# Reading a nanobody interface with a Flavobacterium DUF6876 protein

The starting design is a nanobody that rests its CDR2 and CDR3 loops against a DUF6876 family protein from Flavobacterium.

Target sequence, possibly a single domain: MGTQVLSANDSLKGYHGGEKIFINPTTKIQYTEGIREIAIKSESFWFLDIIASYQKELRNESFQAWKLEREYSYSLVNDIKVVGQRKSCFNIVCEDGNDKVLINQHLIFSDFPFDEYIVWSIDGIIILPAEY

Starting nanobody: QVQLVESGGGLVQAGGSLRLSCAASGRTISTYNMAWFRQAPGKEREFVAAVFWKGNTFYADSVKGRFTISRDNAKNTVFLQMNSLKPEDTAVYYCAAILLKPVSSTPDFWSYWGQGTQVTVSS

In silico complex, binder last:
Amino acid sequence: MGTQVLSANDSLKGYHGGEKIFINPTTKIQYTEGIREIAIKSESFWFLDIIASYQKELRNESFQAWKLEREYSYSLVNDIKVVGQRKSCFNIVCEDGNDKVLINQHLIFSDFPFDEYIVWSIDGIIILPAEY
Amino acid sequence: QVQLVESGGGLVQAGGSLRLSCAASGRTISTYNMAWFRQAPGKEREFVAAVFWKGNTFYADSVKGRFTISRDNAKNTVFLQMNSLKPEDTAVYYCAAILLKPVSSTPDFWSYWGQGTQVTVSS
Repeated sequence: MGTQVLSANDSLKGYHGGEKIFINPTTKIQYTEGIREIAIKSESFWFLDIIASYQKELRNESFQAWKLEREYSYSLVNDIKVVGQRKSCFNIVCEDGNDKVLINQHLIFSDFPFDEYIVWSIDGIIILPAEY
Repeated sequence: QVQLVESGGGLVQAGGSLRLSCAASGRTISTYNMAWFRQAPGKEREFVAAVFWKGNTFYADSVKGRFTISRDNAKNTVFLQMNSLKPEDTAVYYCAAILLKPVSSTPDFWSYWGQGTQVTVSS
């Protein structure tokens, strides 16, 4: 069954970009209203905490593209991969703007409800790509 | 703050069994994900098993079928039943906890750690 990828980026009904910036008081990570809305609705503030945990290591990377991506099982039909069941494991990948992988973190389990979620860090502020 | 204290380690012959306990204090663990990690001398700390706060369990390939993680929220305790022990299971075993985050095999993402308990498996 070839199914549509469920993107957290598409989950905001009627969202209009705002200028308000929020800050996590513990990690000091900064983020937009759109990021906050998704984190509340999908219980995914932990994703921002993970991004924050890498910021000392990535201090020289002013642009970071982060992707949270669900794994799928596959079967081979005539040497072609056929997407099977949605797994509960995920990968978190950070790339720079030049297709270089900076971080690759495997999650063995998450109840995150979507299949993918893409956010950018630009000068220390986490935004949705559509907010750029 | 959550404090974690492991017990139940010791010396055992290969093929034997041990049951490790991790007693938590300071807060109830009912909403925490709990895990066991281990570290052999000269090696990095490695993931052994985890139990999600809703009960799902996860195991490293090297221990699947031999180890069982469980939790008793009423006793605020997590257990690791280790059967069919091998000399390569020799390590210090650590209990770890994290509040309502995904389960990761990476040690750096766990918030609270016990002091560890030594398990030694002799041939």

All structures and binding outcomes here are computed rather than measured. Numbering runs sequentially along each chain, not by an antibody scheme.

The binder's CDR3 lies across the target's helical Trp46 and Ile50 and a strand spanning Gln105 to Leu107. CDR2 and framework Phe47 meet the adjoining target loop at Ile108 and Phe109. Both chains have a Phe109.

Each mutant is compared with the parent, the best design so far. Mutations are always in the binder.

## Phe58→Leu

In CDR2, Phe58 rests against target Ile108 and Phe109. Can a smaller hydrophobic residue do its job?

Result: The mutant is predicted to bind far worse, with no reliable placement on the target. Leucine probably cannot replace the ring's broad surface.

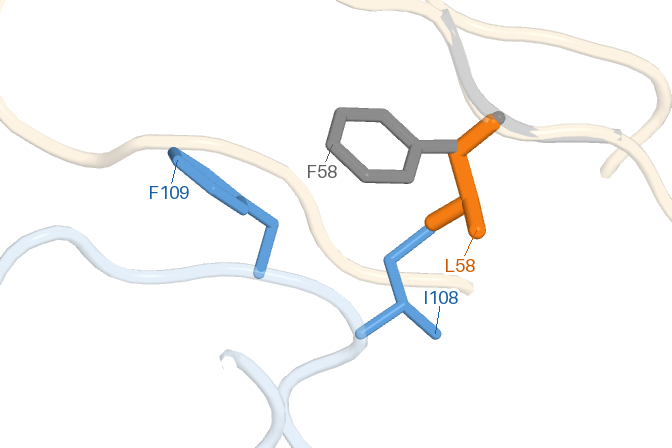
Phe58→Leu, laid onto the parent's pose near target Ile108 and Phe109, with the old side chain gray, the new orange and target residues blue. Only one of the repeated predictions is pictured each time, with dashes for its possible hydrogen bonds; the description keeps to bonds found in a majority of the models.

## Pro102→Leu

Pro102, in CDR3, contacts target Trp46, Leu107 and Ser110. How does leucine fare here?

Result: The mutation is predicted to be harmful, and the pose becomes uncertain. Leucine's particular shape may fit poorly, though the contacts cannot confirm this.

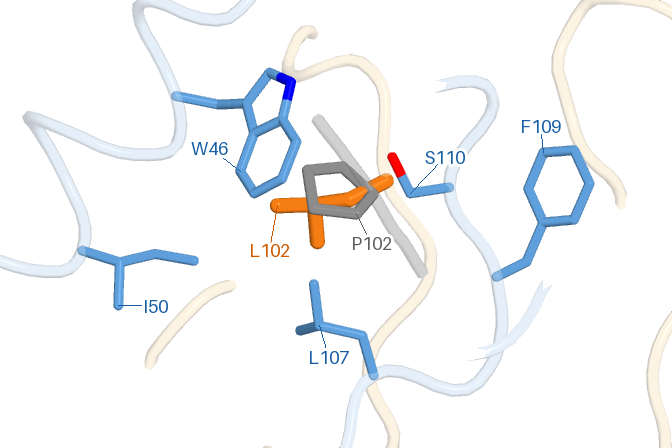
Pro102→Leu near target Trp46, Leu107 and Ser110.

## Val103→Lys

Val103, in CDR3, lies against target Ile108 and Phe109 and hydrogen-bonds to them, backbone to backbone. Does its side chain matter?

Result: Predicted binding is much worse, and no dependable pose emerges. A long, charged side chain likely suits this hydrophobic spot badly.

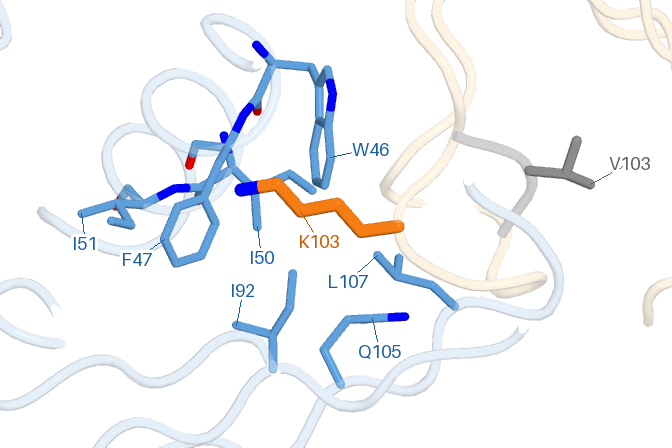
Val103→Lys, overlaid on the parent's pose, near target Trp46, Ile50 and Leu107.

## Phe58→Tyr

Tyrosine adds a hydroxyl to the ring that meets target Ile108 and Phe109. What difference does that make?

Result: This mutant is predicted to bind far worse and cannot be placed reliably. Taken with leucine, this suggests the site needs a ring without a polar tip.

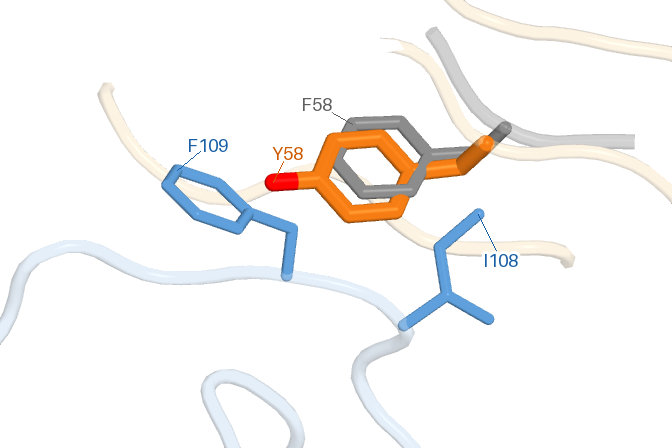
Phe58→Tyr beside target Ile108 and Phe109.

## Phe109→Ile

The binder's Phe109, in CDR3, leans on target Ile50. Will isoleucine serve instead?

Result: The change is predicted to be very harmful, leaving the pose unresolved. A shorter, branched side chain may not reach the helix.

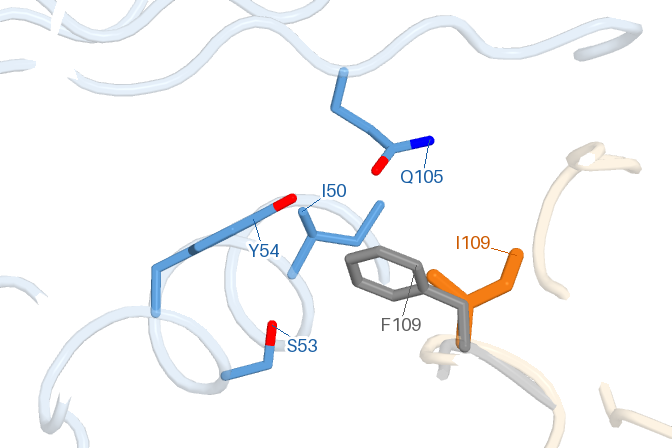
Binder Phe109→Ile, laid onto the parent's pose, near target Ile50 and Tyr54.

## Phe52→Tyr

Phe52, in CDR2, contacts target Phe109. What does a hydroxyl do on this ring?

Result: The mutant is predicted to bind better and becomes the parent. Tyr52 keeps the ring contact and adds a hydrogen bond to target Asp111, the likely source of the gain.

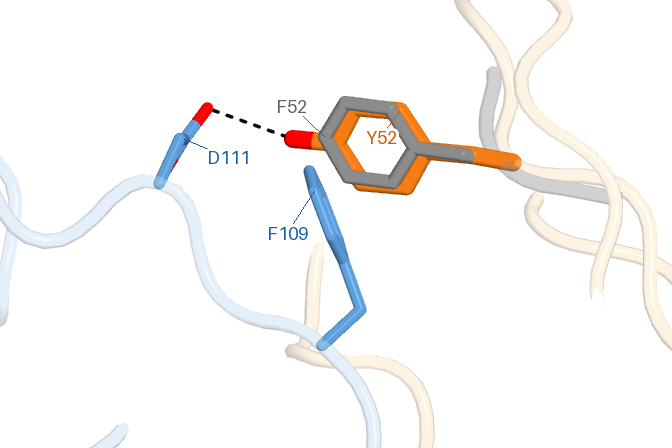
Phe52→Tyr with target Phe109 and Asp111.

## Leu99→Asn

Leu99, in CDR3, has no lasting contact with the target. Does making it polar matter?

Result: The mutation is predicted to be harmful. Asn99 also stays clear of the target, so contacts offer no explanation; leucine may support the loop's shape.

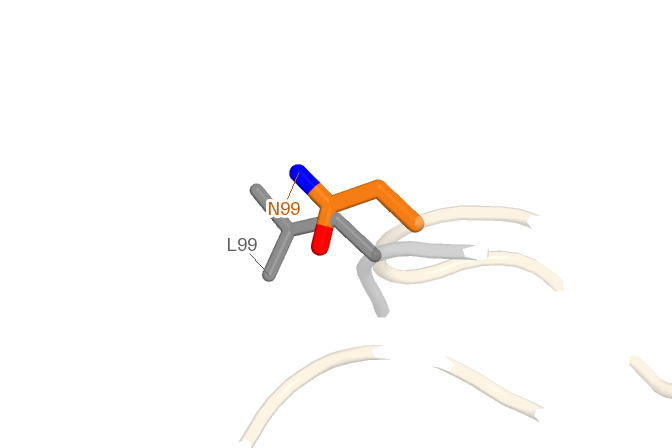
Leu99→Asn, with no target residue near enough to draw.

## Pro102→Arg

In this parent, Pro102 touches target Trp46 and Leu107. How is arginine received?

Result: The mutant is predicted to bind much worse, without a trustworthy pose. A bulky, charged group is probably hard to accommodate between these hydrophobic residues.

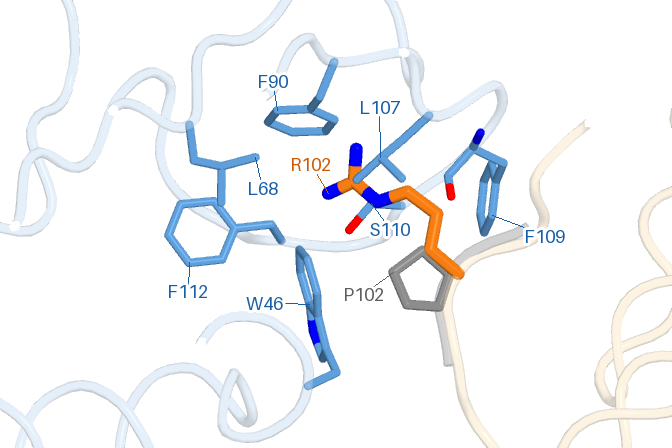
Pro102→Arg, overlaid on the parent's pose, near target Trp46, Leu107 and Phe112.

## Pro102→Ile

What if isoleucine takes proline's place against target Trp46 and Leu107?

Result: This mutation is predicted to be helpful and is carried forward. Ile102 keeps both contacts. Binder Ser105 now meets target Ile108, while binder Ser104 loses its hydrogen bond to target Gln105. Given leucine's outcome, shape seems to matter beyond hydrophobicity.

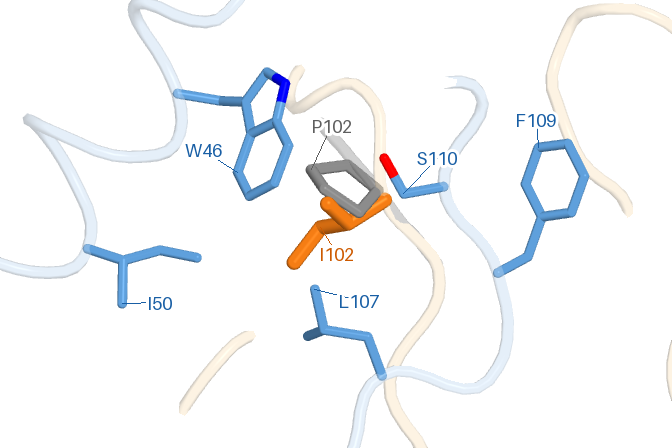
Pro102→Ile near target Trp46, Ile50 and Leu107.

## Lys101→Gly

Lys101, in CDR3, lies along target Trp46 and forms a salt bridge with Glu43. What happens without its side chain?

Result: Predicted binding is worse. Gly101 only grazes target Trp46 and Phe109 through Asp111, and binder Phe109 leaves target Leu107. Losing both the charge pair and the cover over tryptophan probably accounts for it.

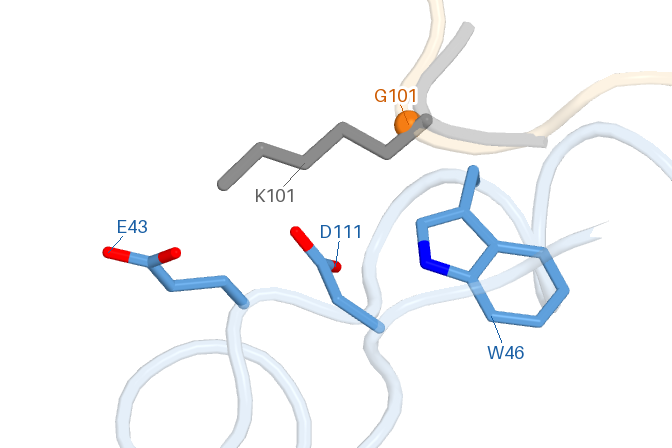
Lys101→Gly near target Glu43, Trp46 and Asp111.

## Tyr52→Ser

Tyr52 rests on target Phe109 and Asp111, hydrogen-bonding to the latter. Is a hydroxyl alone enough?

Result: The mutant is predicted to bind far worse and has no settled pose. Serine is presumably too short to cover the one or reach the other.

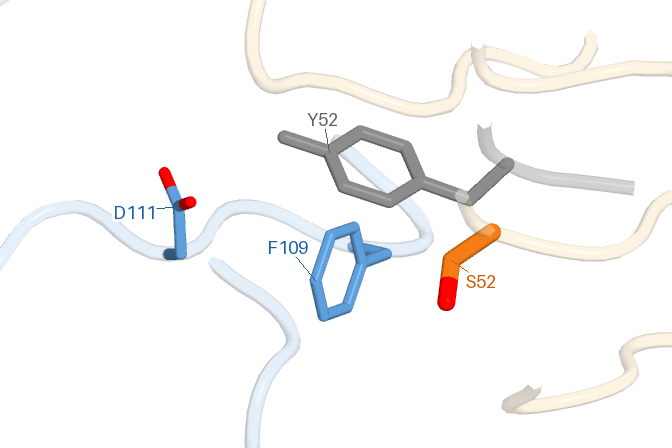
Tyr52→Ser beside target Phe109 and Asp111.

## Leu100→His and Thr106→Leu

In CDR3, Leu100 touches target Trp46, and Thr106 hydrogen-bonds to target Gln105. What comes of changing both?

Result: Together they are predicted to be harmful. His100 still meets Trp46, while Leu106 touches Gln105 without the hydrogen bond. Target Asp111 switches salt-bridge partners from binder Lys54 to Lys101, binder Ile102 gains target Ser110, and binder Phe109 loses target Leu107. The missing hydrogen bond may contribute, but neither mutation is isolated.

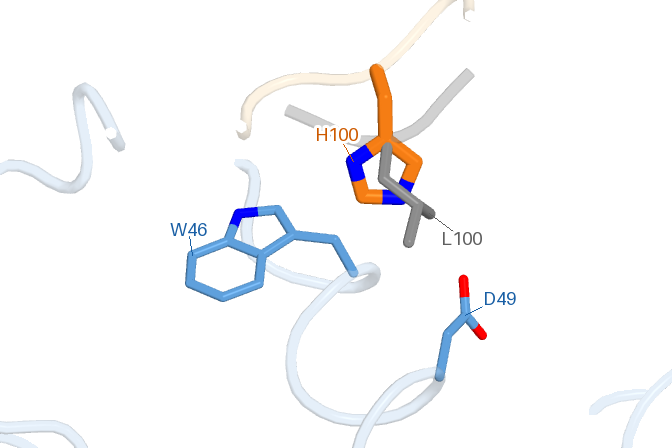
Leu100→His near target Trp46 and Asp49.

## Tyr52→Phe and Val103→Pro

Tyr52 hydrogen-bonds to target Asp111, and Val103 pairs with the backbone of target Ile108 and Phe109. How does this double mutant fare?

Result: It is predicted to bind much worse, with no credible pose. Phenylalanine lacks the hydroxyl, and proline lacks a backbone NH to donate. Since the starting design tolerates Phe52, proline is the stronger suspect, though untested alone.

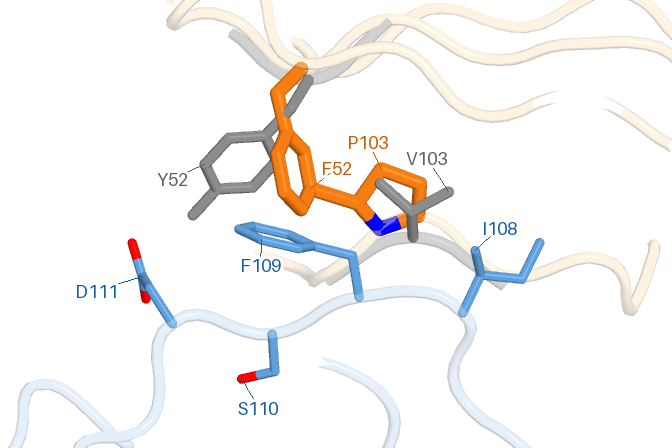
Val103→Pro and Tyr52→Phe, laid onto the parent's pose, near target Ile108, Phe109 and Asp111.

## Ser104→Tyr

Ser104, in CDR3, just brushes target His106, Leu107 and Ile108. What does a large ring do here?

Result: The mutation is predicted to be very harmful. Tyr104 reaches target Ile50, Gln105 and Leu107, while binder Phe109 gives up Gln105 and Leu107 for target Ser53. Binder Asn56 also meets target Phe109. The new ring seems to displace the binder's Phe109, so added contacts need not mean a better fit.

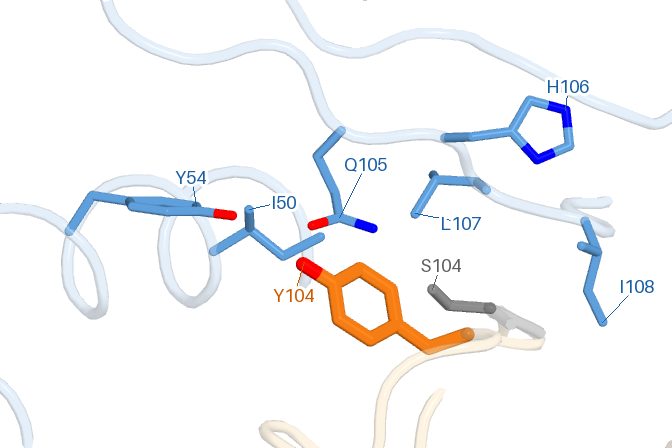
Ser104→Tyr among target Ile50, Gln105 and Leu107.

## Tyr52→Phe and Phe109→Thr

Tyr52 bonds to target Asp111, while the binder's Phe109 touches target Ile50, Tyr54, Gln105 and Leu107. What follows when both are replaced?

Result: Predicted binding is far worse, and the pose is undetermined. The effects cannot be separated, but the earlier Phe109→Ile mutant also suggests that this position needs its ring.

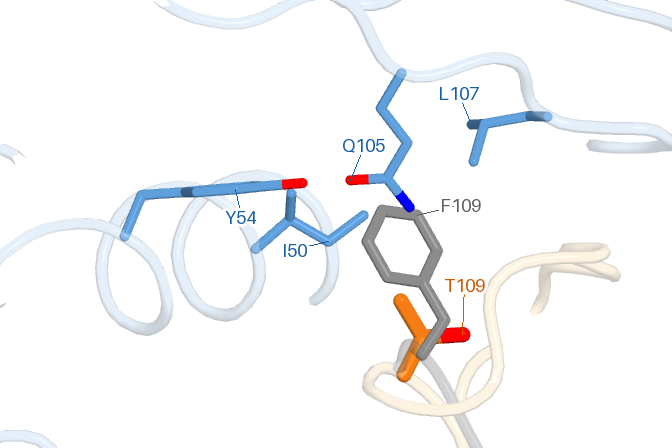
Binder Phe109→Thr near target Ile50, Tyr54, Gln105 and Leu107.

## Ser104→Asp

Aspartate is much closer to serine in size. How does it do where Ser104 skims target His106 to Ile108?

Result: The mutant is predicted to bind far worse and finds no convincing pose. Charge may be costly so close to the strand; with tyrosine's outcome, this points to a small, neutral residue.

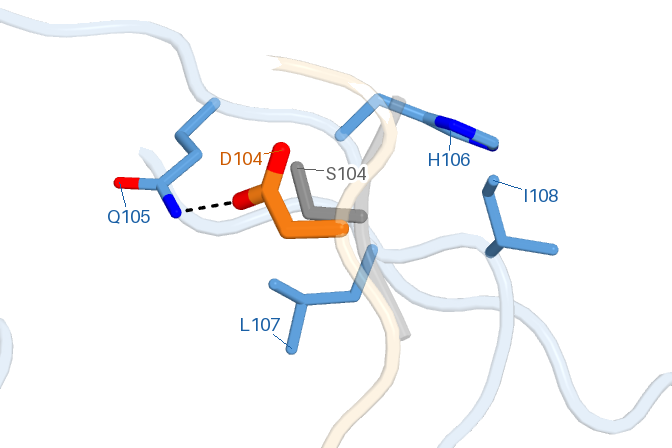
Ser104→Asp beside target Gln105, His106, Leu107 and Ile108.

## Tyr52→Asn

Asparagine can also donate hydrogen bonds. Can it stand in for Tyr52 against target Phe109 and Asp111?

Result: The swap is predicted to be very harmful, with no reliable pose. As with serine, polarity apparently cannot make up for a missing ring.

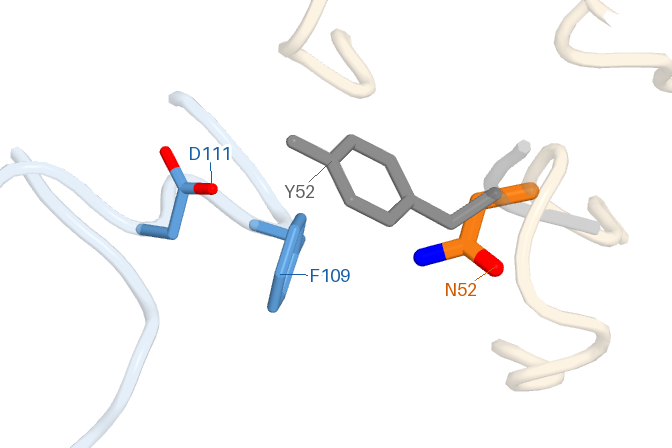
Tyr52→Asn near target Phe109 and Asp111.

## Ile98→Val and Ile102→Ala

In CDR3, Ile98 makes no persistent target contact, while Ile102 touches target Trp46 and Leu107. What does shrinking both do?

Result: The mutant is predicted to bind far better, and both mutations are kept. Val98 remains off the target, and Ala102 retains both contacts. Binder Leu100 gains target Ile50, Lys101 makes a backbone hydrogen bond to target Ser110, and Ser104 regains its bond to target Gln105. Binder Ser105 loses target Ile108, and binder Phe109 loses Gln105. Less bulk may let the loop settle closer, but neither mutation can be credited alone.

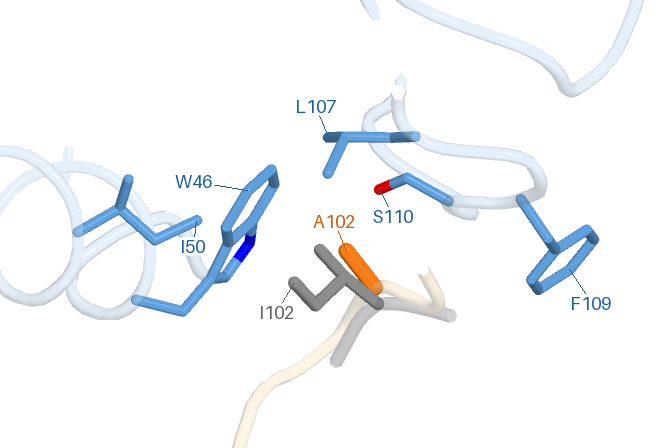
Ile102→Ala near target Trp46, Ile50 and Leu107.

## What this target wants

The best design carries Phe52→Tyr, Ile98→Val and Pro102→Ala. It is predicted to bind far better than the start, with a confidently modelled interface.

Final nanobody: QVQLVESGGGLVQAGGSLRLSCAASGRTISTYNMAWFRQAPGKEREFVAAVYWKGNTFYADSVKGRFTISRDNAKNTVFLQMNSLKPEDTAVYYCAAVLLKAVSSTPDFWSYWGQGTQVTVSS

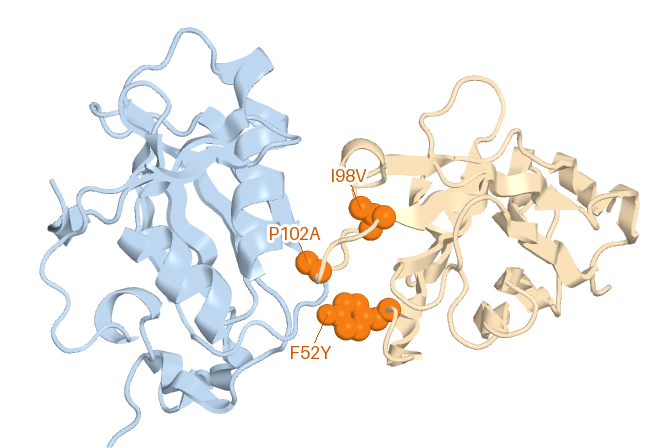
The final complex, with the target pale blue, the binder pale orange and side chains that differ from the start as orange spheres.

Around the target's Ile108 and Phe109, the predictions favor phenylalanine at binder position 58, valine at 103 with its backbone hydrogen bonds, and tyrosine at 52, which also reaches target Asp111. Binder Phe47, Asn56 and the Lys54 salt bridge add contacts here but are untested.

Around target Trp46, Ile50 and Leu107, they favor retaining binder Leu100 and Phe109, with Lys101 paired to target Glu43. Position 102 prefers a nonpolar residue of suitable shape: isoleucine or, best, alanine alongside Val98. Along the target strand, small polar Ser104 and Thr106 supply hydrogen bonds to Gln105.

The predictions argue against removing the rings at binder positions 52, 58 and 109, adding a hydroxyl at 58, placing leucine at 102, introducing charge at 102 to 104, or adding bulk at 104. They also favor keeping Leu99, even though it makes no lasting contact with the target.